An arginine at the end of the phosphate-binding loop is the landmark of this site on the target, a low molecular weight protein arginine phosphatase from Bacillota.

The target sequence is: MEEVLNILFVCTGNTCRSVMAQGLFEKMWNEFPEKKIDIKAYSAGVGAVEGINASEEALEILRNEGIDLSHHRSSKVTKELVEKAHYIFTMTRIHKDILLSLYPEAREKIRLFPEYAGMNGREISDPYGRGLENYRLIAGEIKEALKEIMARLNIVGNKDKMLE

The starting design, a helical minibinder of 71 residues, is: MSEEDIEFIIEAFEKADELAKRLKGGNPEKRRAFEGLFRYFAKAIDRGGPDGFREDIAAIIRKLEELVEEQ

In silico complex, binder last:
């Protein structure tokens, strides 16, 4: 596969939700059968401060899945990332609105993550400060959305990449 | 959310980033406190609640400023 579909997961700080989404995607996509394209996942935050570690709870959730992101450092959304991405998946509508304000030219790439997964009316809430069980619940919601998105991207994403 | 609210949030992000840069090289306890406050700052923005939203964000920014000023 010579071409790679780039997807970007976005939350506020790039320490919880977008990190979990990236890590879970990488594991689940590695295990996904009959891939028709190559997909690479990134994560960033609309208000991230560079170089902050993922939250301890996010790292624990990921470790229980066999994923080690202890070296993750938070990154800001940049114009370069937005241009590289074929799809940008935001955790909430506020994140989407902020990106639309900052990068109006990328409007067609910016999608509400659960909505693109067919989970209309839903958002991926911030688990921070509510304990490990809340992180598990949010990770479960992320996995549910990822399952739908992977199947969709494997078909639609390949066509979109070829047309662009 | 209104364009003014979005602009307020973007400005708050820029301020938090400036403060983080000024804290670079601080002692580990101060850095940990900053990261904790920043995560609550990010959480407040993410919720976008109607009652005192802007005041909550401003208060967290003031606490971040105090932390950076080496109190």
């Amino acid at each position: 596969m010579e071409e790679v579909l780039n997807i970007l997961f976005v939350c506020t700080g790039n320490t919880c939700r977008s990190v979990m989404a990236q890590g879970l995607f990488e594991k689940m996509w590695n295990e996904f059968p009959e891939k028709k394209i190559d997909i690479k996942a990134y994560s960033a935050g609309v208000g991230a401060v560079e170089g902050i570690n993922a939250s301890e709870e996010a790292l624990e959730i990921l470790r229980n899945e066999g994923i080690d992101l202890s070296h993750h450092r938070s990154s800001k959304v940049t114009k370069e990332l937005v241009e590289k991405a074929h799809y940008i998946f935001t955790m909430t509508r506020i994140h989407k609105d902020i990106l639309l304000s900052l990068y109006p030219e990328a409007r067609e790439k910016i999608r509400l993550f659960p909505e693109y997964a067919g989970m209309n009316g839903r958002e991926i809430s911030d688990p921070y400060g509510r304990g490990l069980e809340n992180y598990r619940l949010i990770a479960g919601e992320i996995k549910e959305a990822l399952k739908e998105i992977m199947a969709r991207l494997n078909i639609v994403g390949n066509k979109d990449k070829m047309l662009e | 959310m209104s364009e003014e609210d979005i602009e307020f949030i973007i400005e708050a992000f820029e301020k938090a980033d400036e403060l983080a840069k000024r804290l670079k090289g601080g002692n580990p306890e101060k850095r940990r406190a900053f990261e904790g406050l920043f995560r609550y700052f990010a959480k407040a923005i993410d919720r976008g609640g109607p009652d005192g939203f802007r005041e909550d964000i401003a208060a967290i920014i003031r606490k971040l400023e105090e932390l950076v000023e080496e109190q």

All structures and effects on binding described here are computed predictions, with no laboratory measurement behind them.

That arginine, the target's R17, forms a salt bridge with D46 on the binder's second helix, while the first helix lies against the target's V49, I98 and L102. Each variant puts mutations into the reference, the best binder so far, and is compared with it. The starting design is the first reference.

What happens when the second helix receives F38V and I45F? Predicted affinity falls, and the reference stays. The binder's F38 covers the target's G13, A48, V49 and I52, of which valine reaches only V49. The new F45 gains contact with the target's T12, I94, H95 and I98, but the binder's K43 loses its hydrogen bonds to the target backbone at D126 and Y128. The added ring apparently cannot make up for these losses.

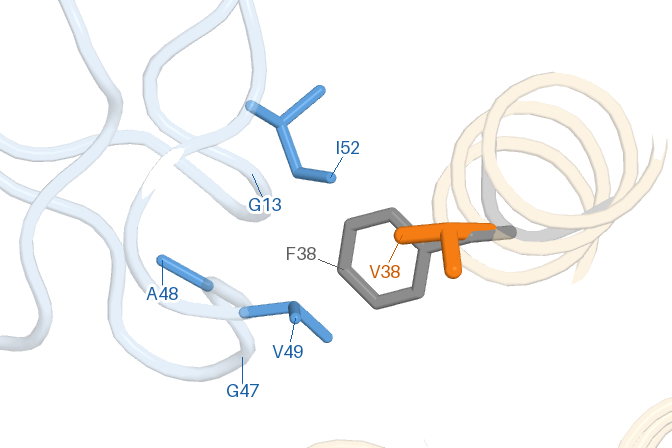
F38V beside target G13, G47, A48, V49 and I52, with the old side chain gray, the new one orange and target residues blue. Here and below, any dashes link polar atoms that lie close in one sampled model; a bond that most other predictions lack is treated as absent in the text.

How do I6V and I10V, in the first helix, fare? The pair is predicted to be harmful and is dropped. The binder's V10 still meets the target's L102, but position 6 leaves the target's D97 and I98 for S101. Valine is a carbon shorter than isoleucine and probably buries less of this largely hydrophobic surface.

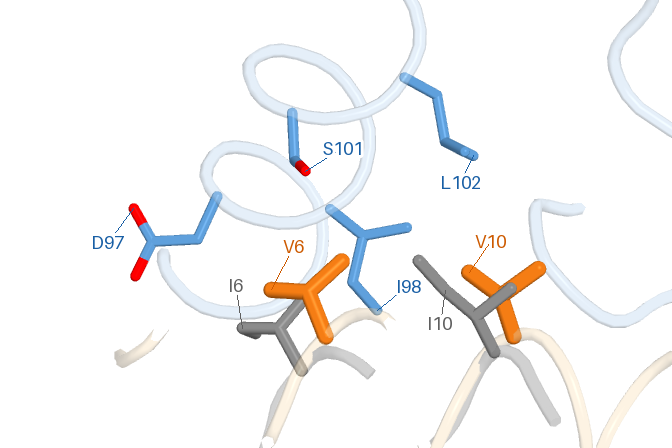
I6V and I10V with target D97, I98, S101 and L102.

What do F13Y in the first helix and R47N in the second do? Predicted affinity falls sharply, so neither is kept. Tyrosine retains the target's T12, V46 and G47 but loses I98, and the binder's F38 parts from the target's G13. N47 gives up a glancing contact with the target's I94. A hydroxyl may be awkward to bury at position 13, though the effects of the two mutations cannot be separated.

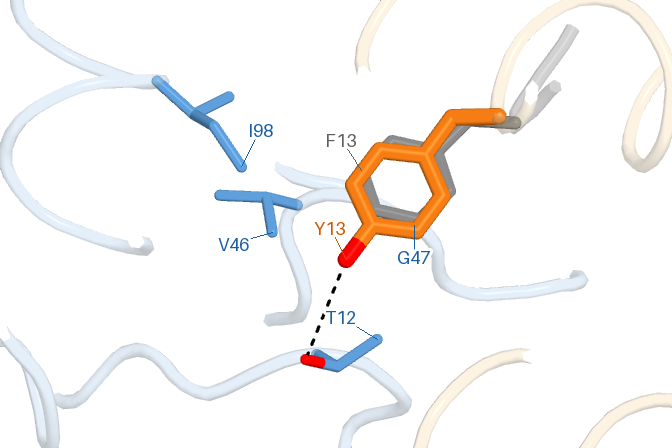
F13Y with target T12, V46, G47 and I98.

What follows from I10F in the first helix and R39Y in the second? Predicted affinity rises, and this variant becomes the reference. Like the arginine, Y39 rests against the target's S55 and Y128 and hydrogen-bonds to its N53 backbone, but it also reaches the target's T15 and I52. F10 keeps the target's L102 and adds I98, while the binder's I6 shifts from the target's D97 and I98 to S101. Either ring, or both, may help by burying more surface.

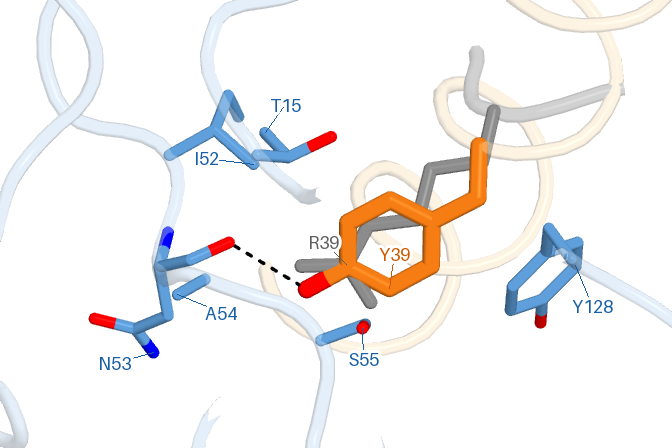
R39Y with target T15, I52, N53, S55 and Y128.

How does the first helix take I6L and A20N? Together they are predicted to be helpful, and both join the reference. L6 trades the target's S101 for I98, a natural partner for leucine. N20 keeps alanine's contact with the target's V49 and adds a hydrogen bond to its E50 backbone, a plausible use of an amide beside a loop. Elsewhere, the binder's F34 gains the target's I52, and the binder's I9 loses the target's I98.

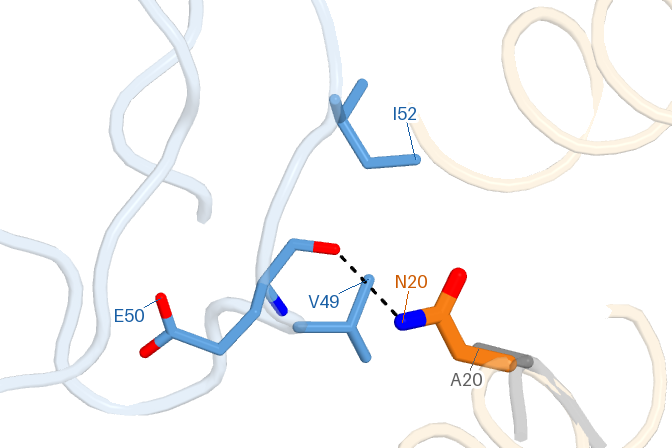
A20N with target V49, E50 and I52.

What is the effect of F13L with R47S? Predicted affinity falls, leaving the reference unchanged. The binder's F13 spans the target's V46, G47 and I98, whereas leucine holds only G47. Position 47 has little contact before or after, so the likelier cause is that leucine fails to bridge the target's loop and helix as the ring does.

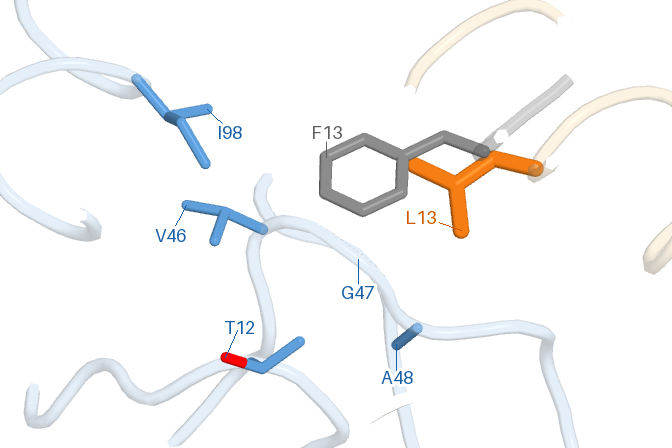
F13L with target T12, V46, G47, A48 and I98.

What about Y39F and F41L in the second helix? They are predicted to be very harmful and are discarded. F39 still lies against the target's T15, I52 and Y128, but loses S55 and the hydrogen bond to the N53 backbone. The binder's E35 and F34 also let go of the target's N53 and I52, respectively. This suggests that the tyrosine hydroxyl matters, although F41L, which removes a faint contact with the target's G47, may share the blame.

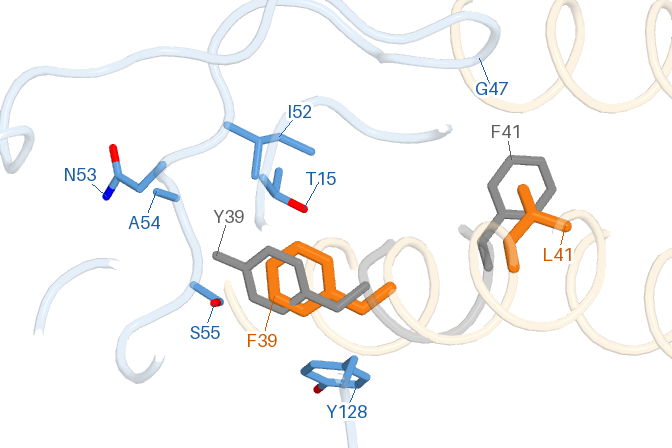
Y39F and F41L with target T15, G47, I52, N53, S55 and Y128.

Where do N20R and F38T lead? Predicted affinity falls steeply, and the reference stands. R20 keeps the target's V49 and moves its hydrogen bond from the target backbone at E50 to G51. Small, polar T38 only grazes the target's V49 and I52, where phenylalanine covers both along with G13 and A48. As with valine there, the missing ring is a likely cause.

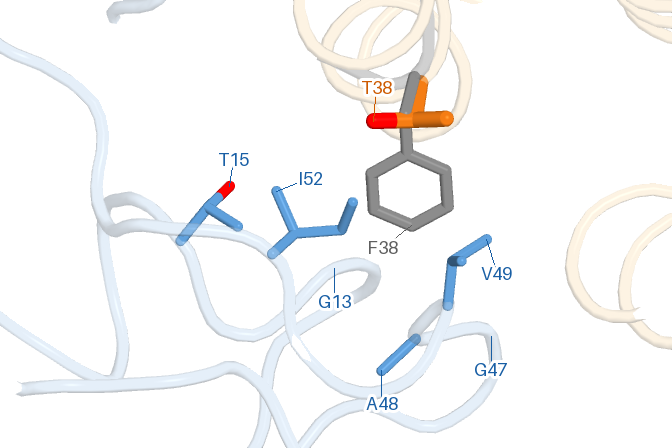
F38T with target G13, A48, V49 and I52.

What comes of P50E, in a loop, and R62K, in the third helix? Predicted affinity rises, and both mutations are carried forward. Neither position has a lasting contact with the target before or after, so the contacts do not explain the gain.

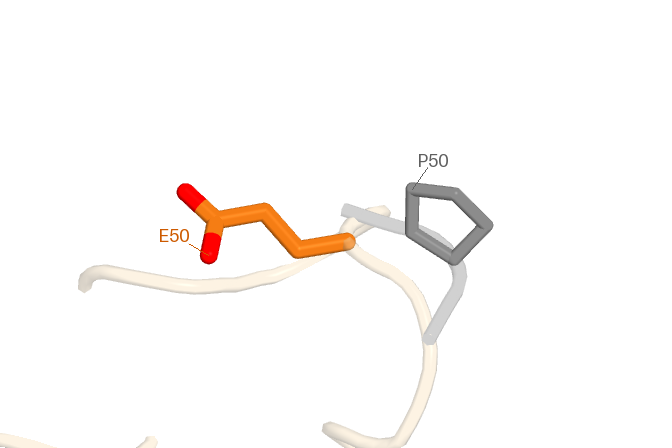
P50E, with no target residue near enough to be drawn.

How does the binder respond to M1E at its tip and A42H in its second helix? The combination is predicted to be strongly harmful and is set aside. E1 keeps the target's I94 and gains a backbone hydrogen bond with its D97, but brings a negative charge close to that aspartate. H42 adds the target's G13 to alanine's contact with T12, while the binder's F34 and E35 lose the target's I52 and N53. Charge repulsion or crowding at the loop could be responsible.

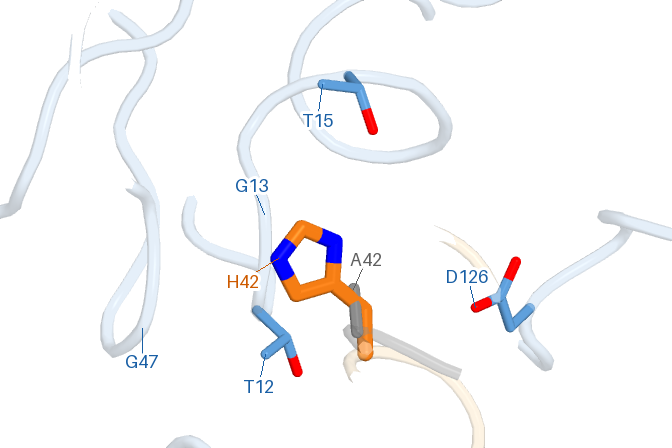
A42H with target T12, G13, T15, G47 and D126.

What do A16V in the first helix and Y40E in the second bring? They are predicted to be harmless, with no clear gain, so the reference stays. Before and after, position 16 merely brushes the target's V49 and position 40 its Y128. Both seem peripheral enough to tolerate these changes.

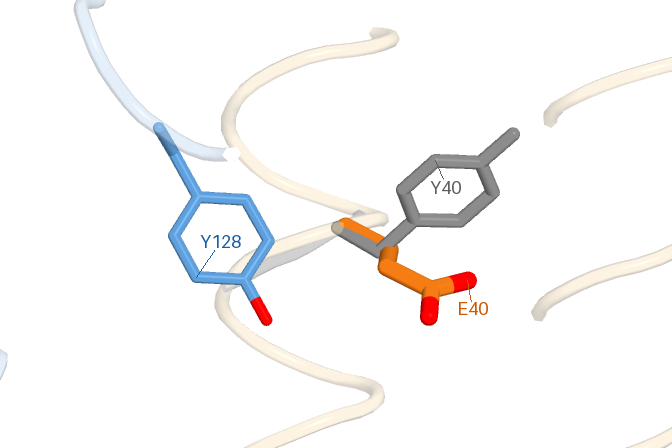
Y40E with target Y128.

What happens with A42V and D46N in the second helix? Predicted affinity falls a long way, and both are dropped. The binder's D46 hydrogen-bonds to the target's T12 and H95 and pairs its charge with R17. Neutral N46 hydrogen-bonds to all of these and to the target's D126, but cannot form the salt bridge, which may be worth more. V42 still meets the target's T12, though its bulk could shift the helix: the binder's F34 and E35 lose the same contacts as in the A42H variant.

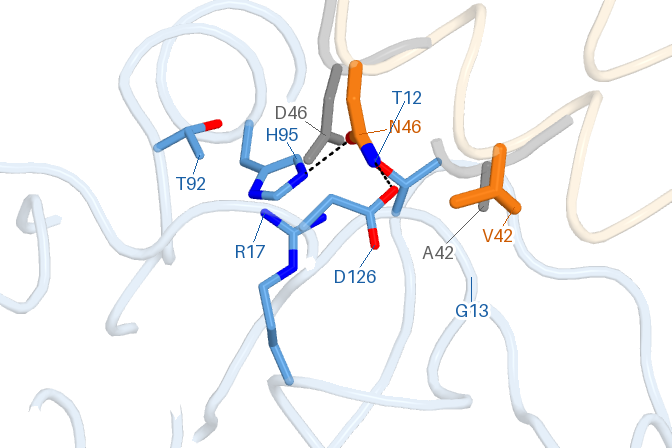
D46N and A42V with target T12, G13, R17, H95 and D126.

How do D17N in the first helix and F34S in the second turn out? Predicted affinity is about level, and the reference is retained. N17 turns a marginal contact with the target's K76 into a hydrogen bond. S34 gives up the target's I52, and the binder's F38 loses the target's G13 and A48. The gain and losses may cancel, or each may matter little.

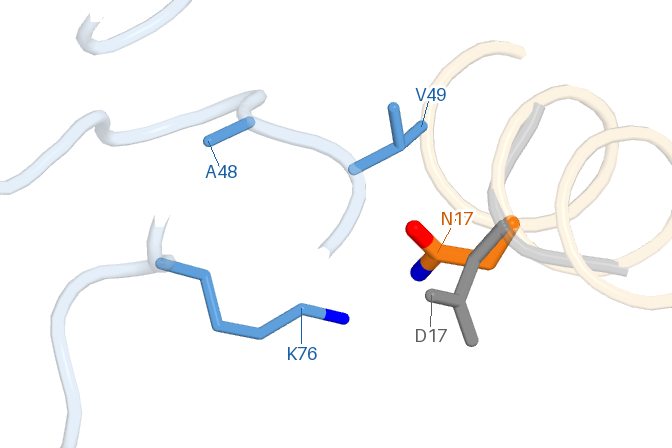
D17N with target A48, V49 and K76.

What results from Y39H with D46S? A large fall in predicted affinity rules the pair out. H39 gains a hydrogen bond to the target's T15 but loses I52 and the bond to the N53 backbone. S46 hydrogen-bonds to the target's T12 and R17, without the salt bridge or the bond to H95. The new polar contacts seem poor substitutes, though either mutation could dominate.

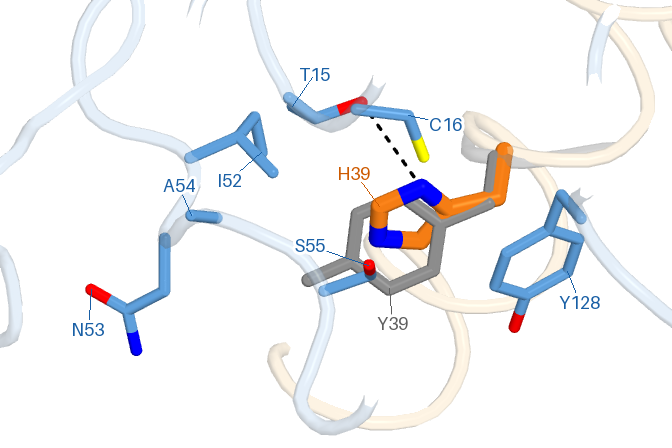
Y39H with target T15, I52, N53, S55 and Y128.

What if L6S is combined with F34I? This variant is predicted to be very harmful and is not kept. In the reference, L6 sits against the target's I98 and F34 against its I52. The variant cannot be placed reliably on the target, so its contacts are unknown, and the loss of a hydrophobic side chain at position 6 is only a possible cause.

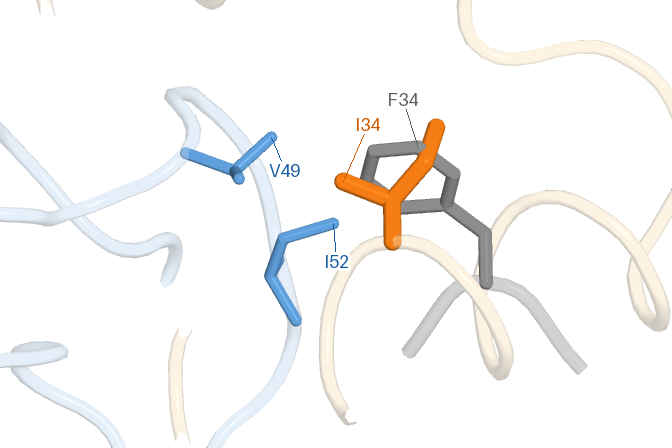
F34I with target V49 and I52.

How does the second helix fare with K43I and D46S? Predicted affinity falls heavily, and the reference holds. I43 still touches the target's D126 and Y128 but lacks lysine's amine for hydrogen bonding to their backbone. S46 again forfeits the salt bridge with the target's R17 and the bond to H95. Removing like charges near the target's R130 and D126 apparently does not compensate.

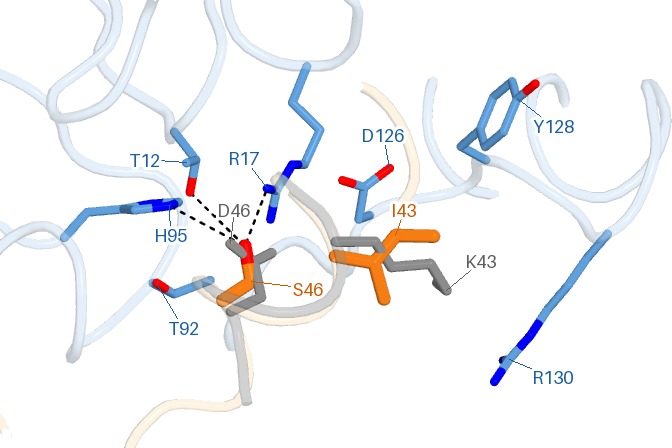
D46S and K43I with target T12, R17, H95, D126, Y128 and R130.

What do F41L and G48E, in the loop after the second helix, do together? They are predicted to be severely harmful, and neither is adopted. L41 loses a faint contact with the target's G47, and position 48 only skims its I94 either way. The binder's F13, however, leaves the target's V46 and I98 for T12, and its F10 loses the target's S101. The mutations may therefore act indirectly, by changing how the binder's helices sit together.

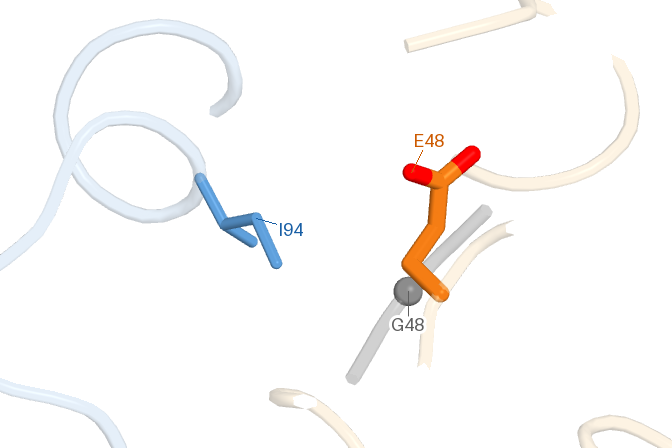
G48E with target I94.

The best design overall carries I6L, I10F, A20N, R39Y, P50E and R62K. Its predicted affinity is far above that of the start, and its interface is modelled with confidence.

Its sequence is: MSEEDLEFIFEAFEKADELNKRLKGGNPEKRRAFEGLFYYFAKAIDRGGEDGFREDIAAIIKKLEELVEEQ

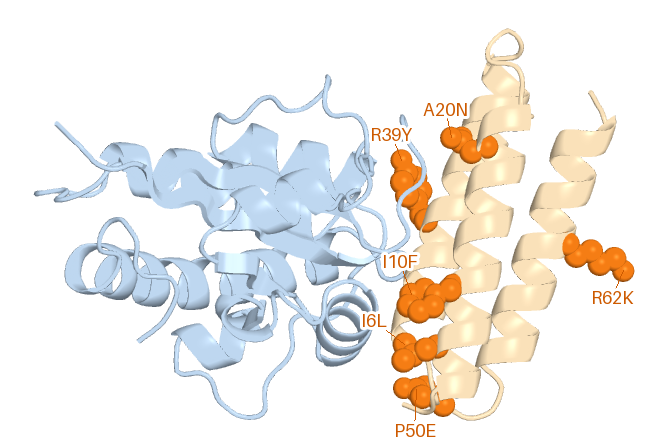
The whole final complex, with the target pale blue, the binder pale orange and side chains that differ from the start as orange spheres.

Because the mutations come in pairs, preferences at single positions are inferences. On the binder's first helix, the predictions favor leucine at 6 and phenylalanine at 10 and 13 around the target's I98, with asparagine at 20 bonding to the target's E50 backbone. On the second, they favor phenylalanine at 38 across the target's G13, A48, V49 and I52, and tyrosine at 39 with a hydrogen bond to its N53 backbone. Further along, they favor a small alanine at 42, lysine at 43 for the target backbone at D126 and Y128, and aspartate at 46 for the target's R17.

Binder positions 16, 17, 34 and 40 tolerate some change. The predictions argue against shrinking the hydrophobic side chains at 6, 13, 38 or 41, adding a hydroxyl at 13 or removing the one at 39, enlarging 42, and neutralizing 43 or 46.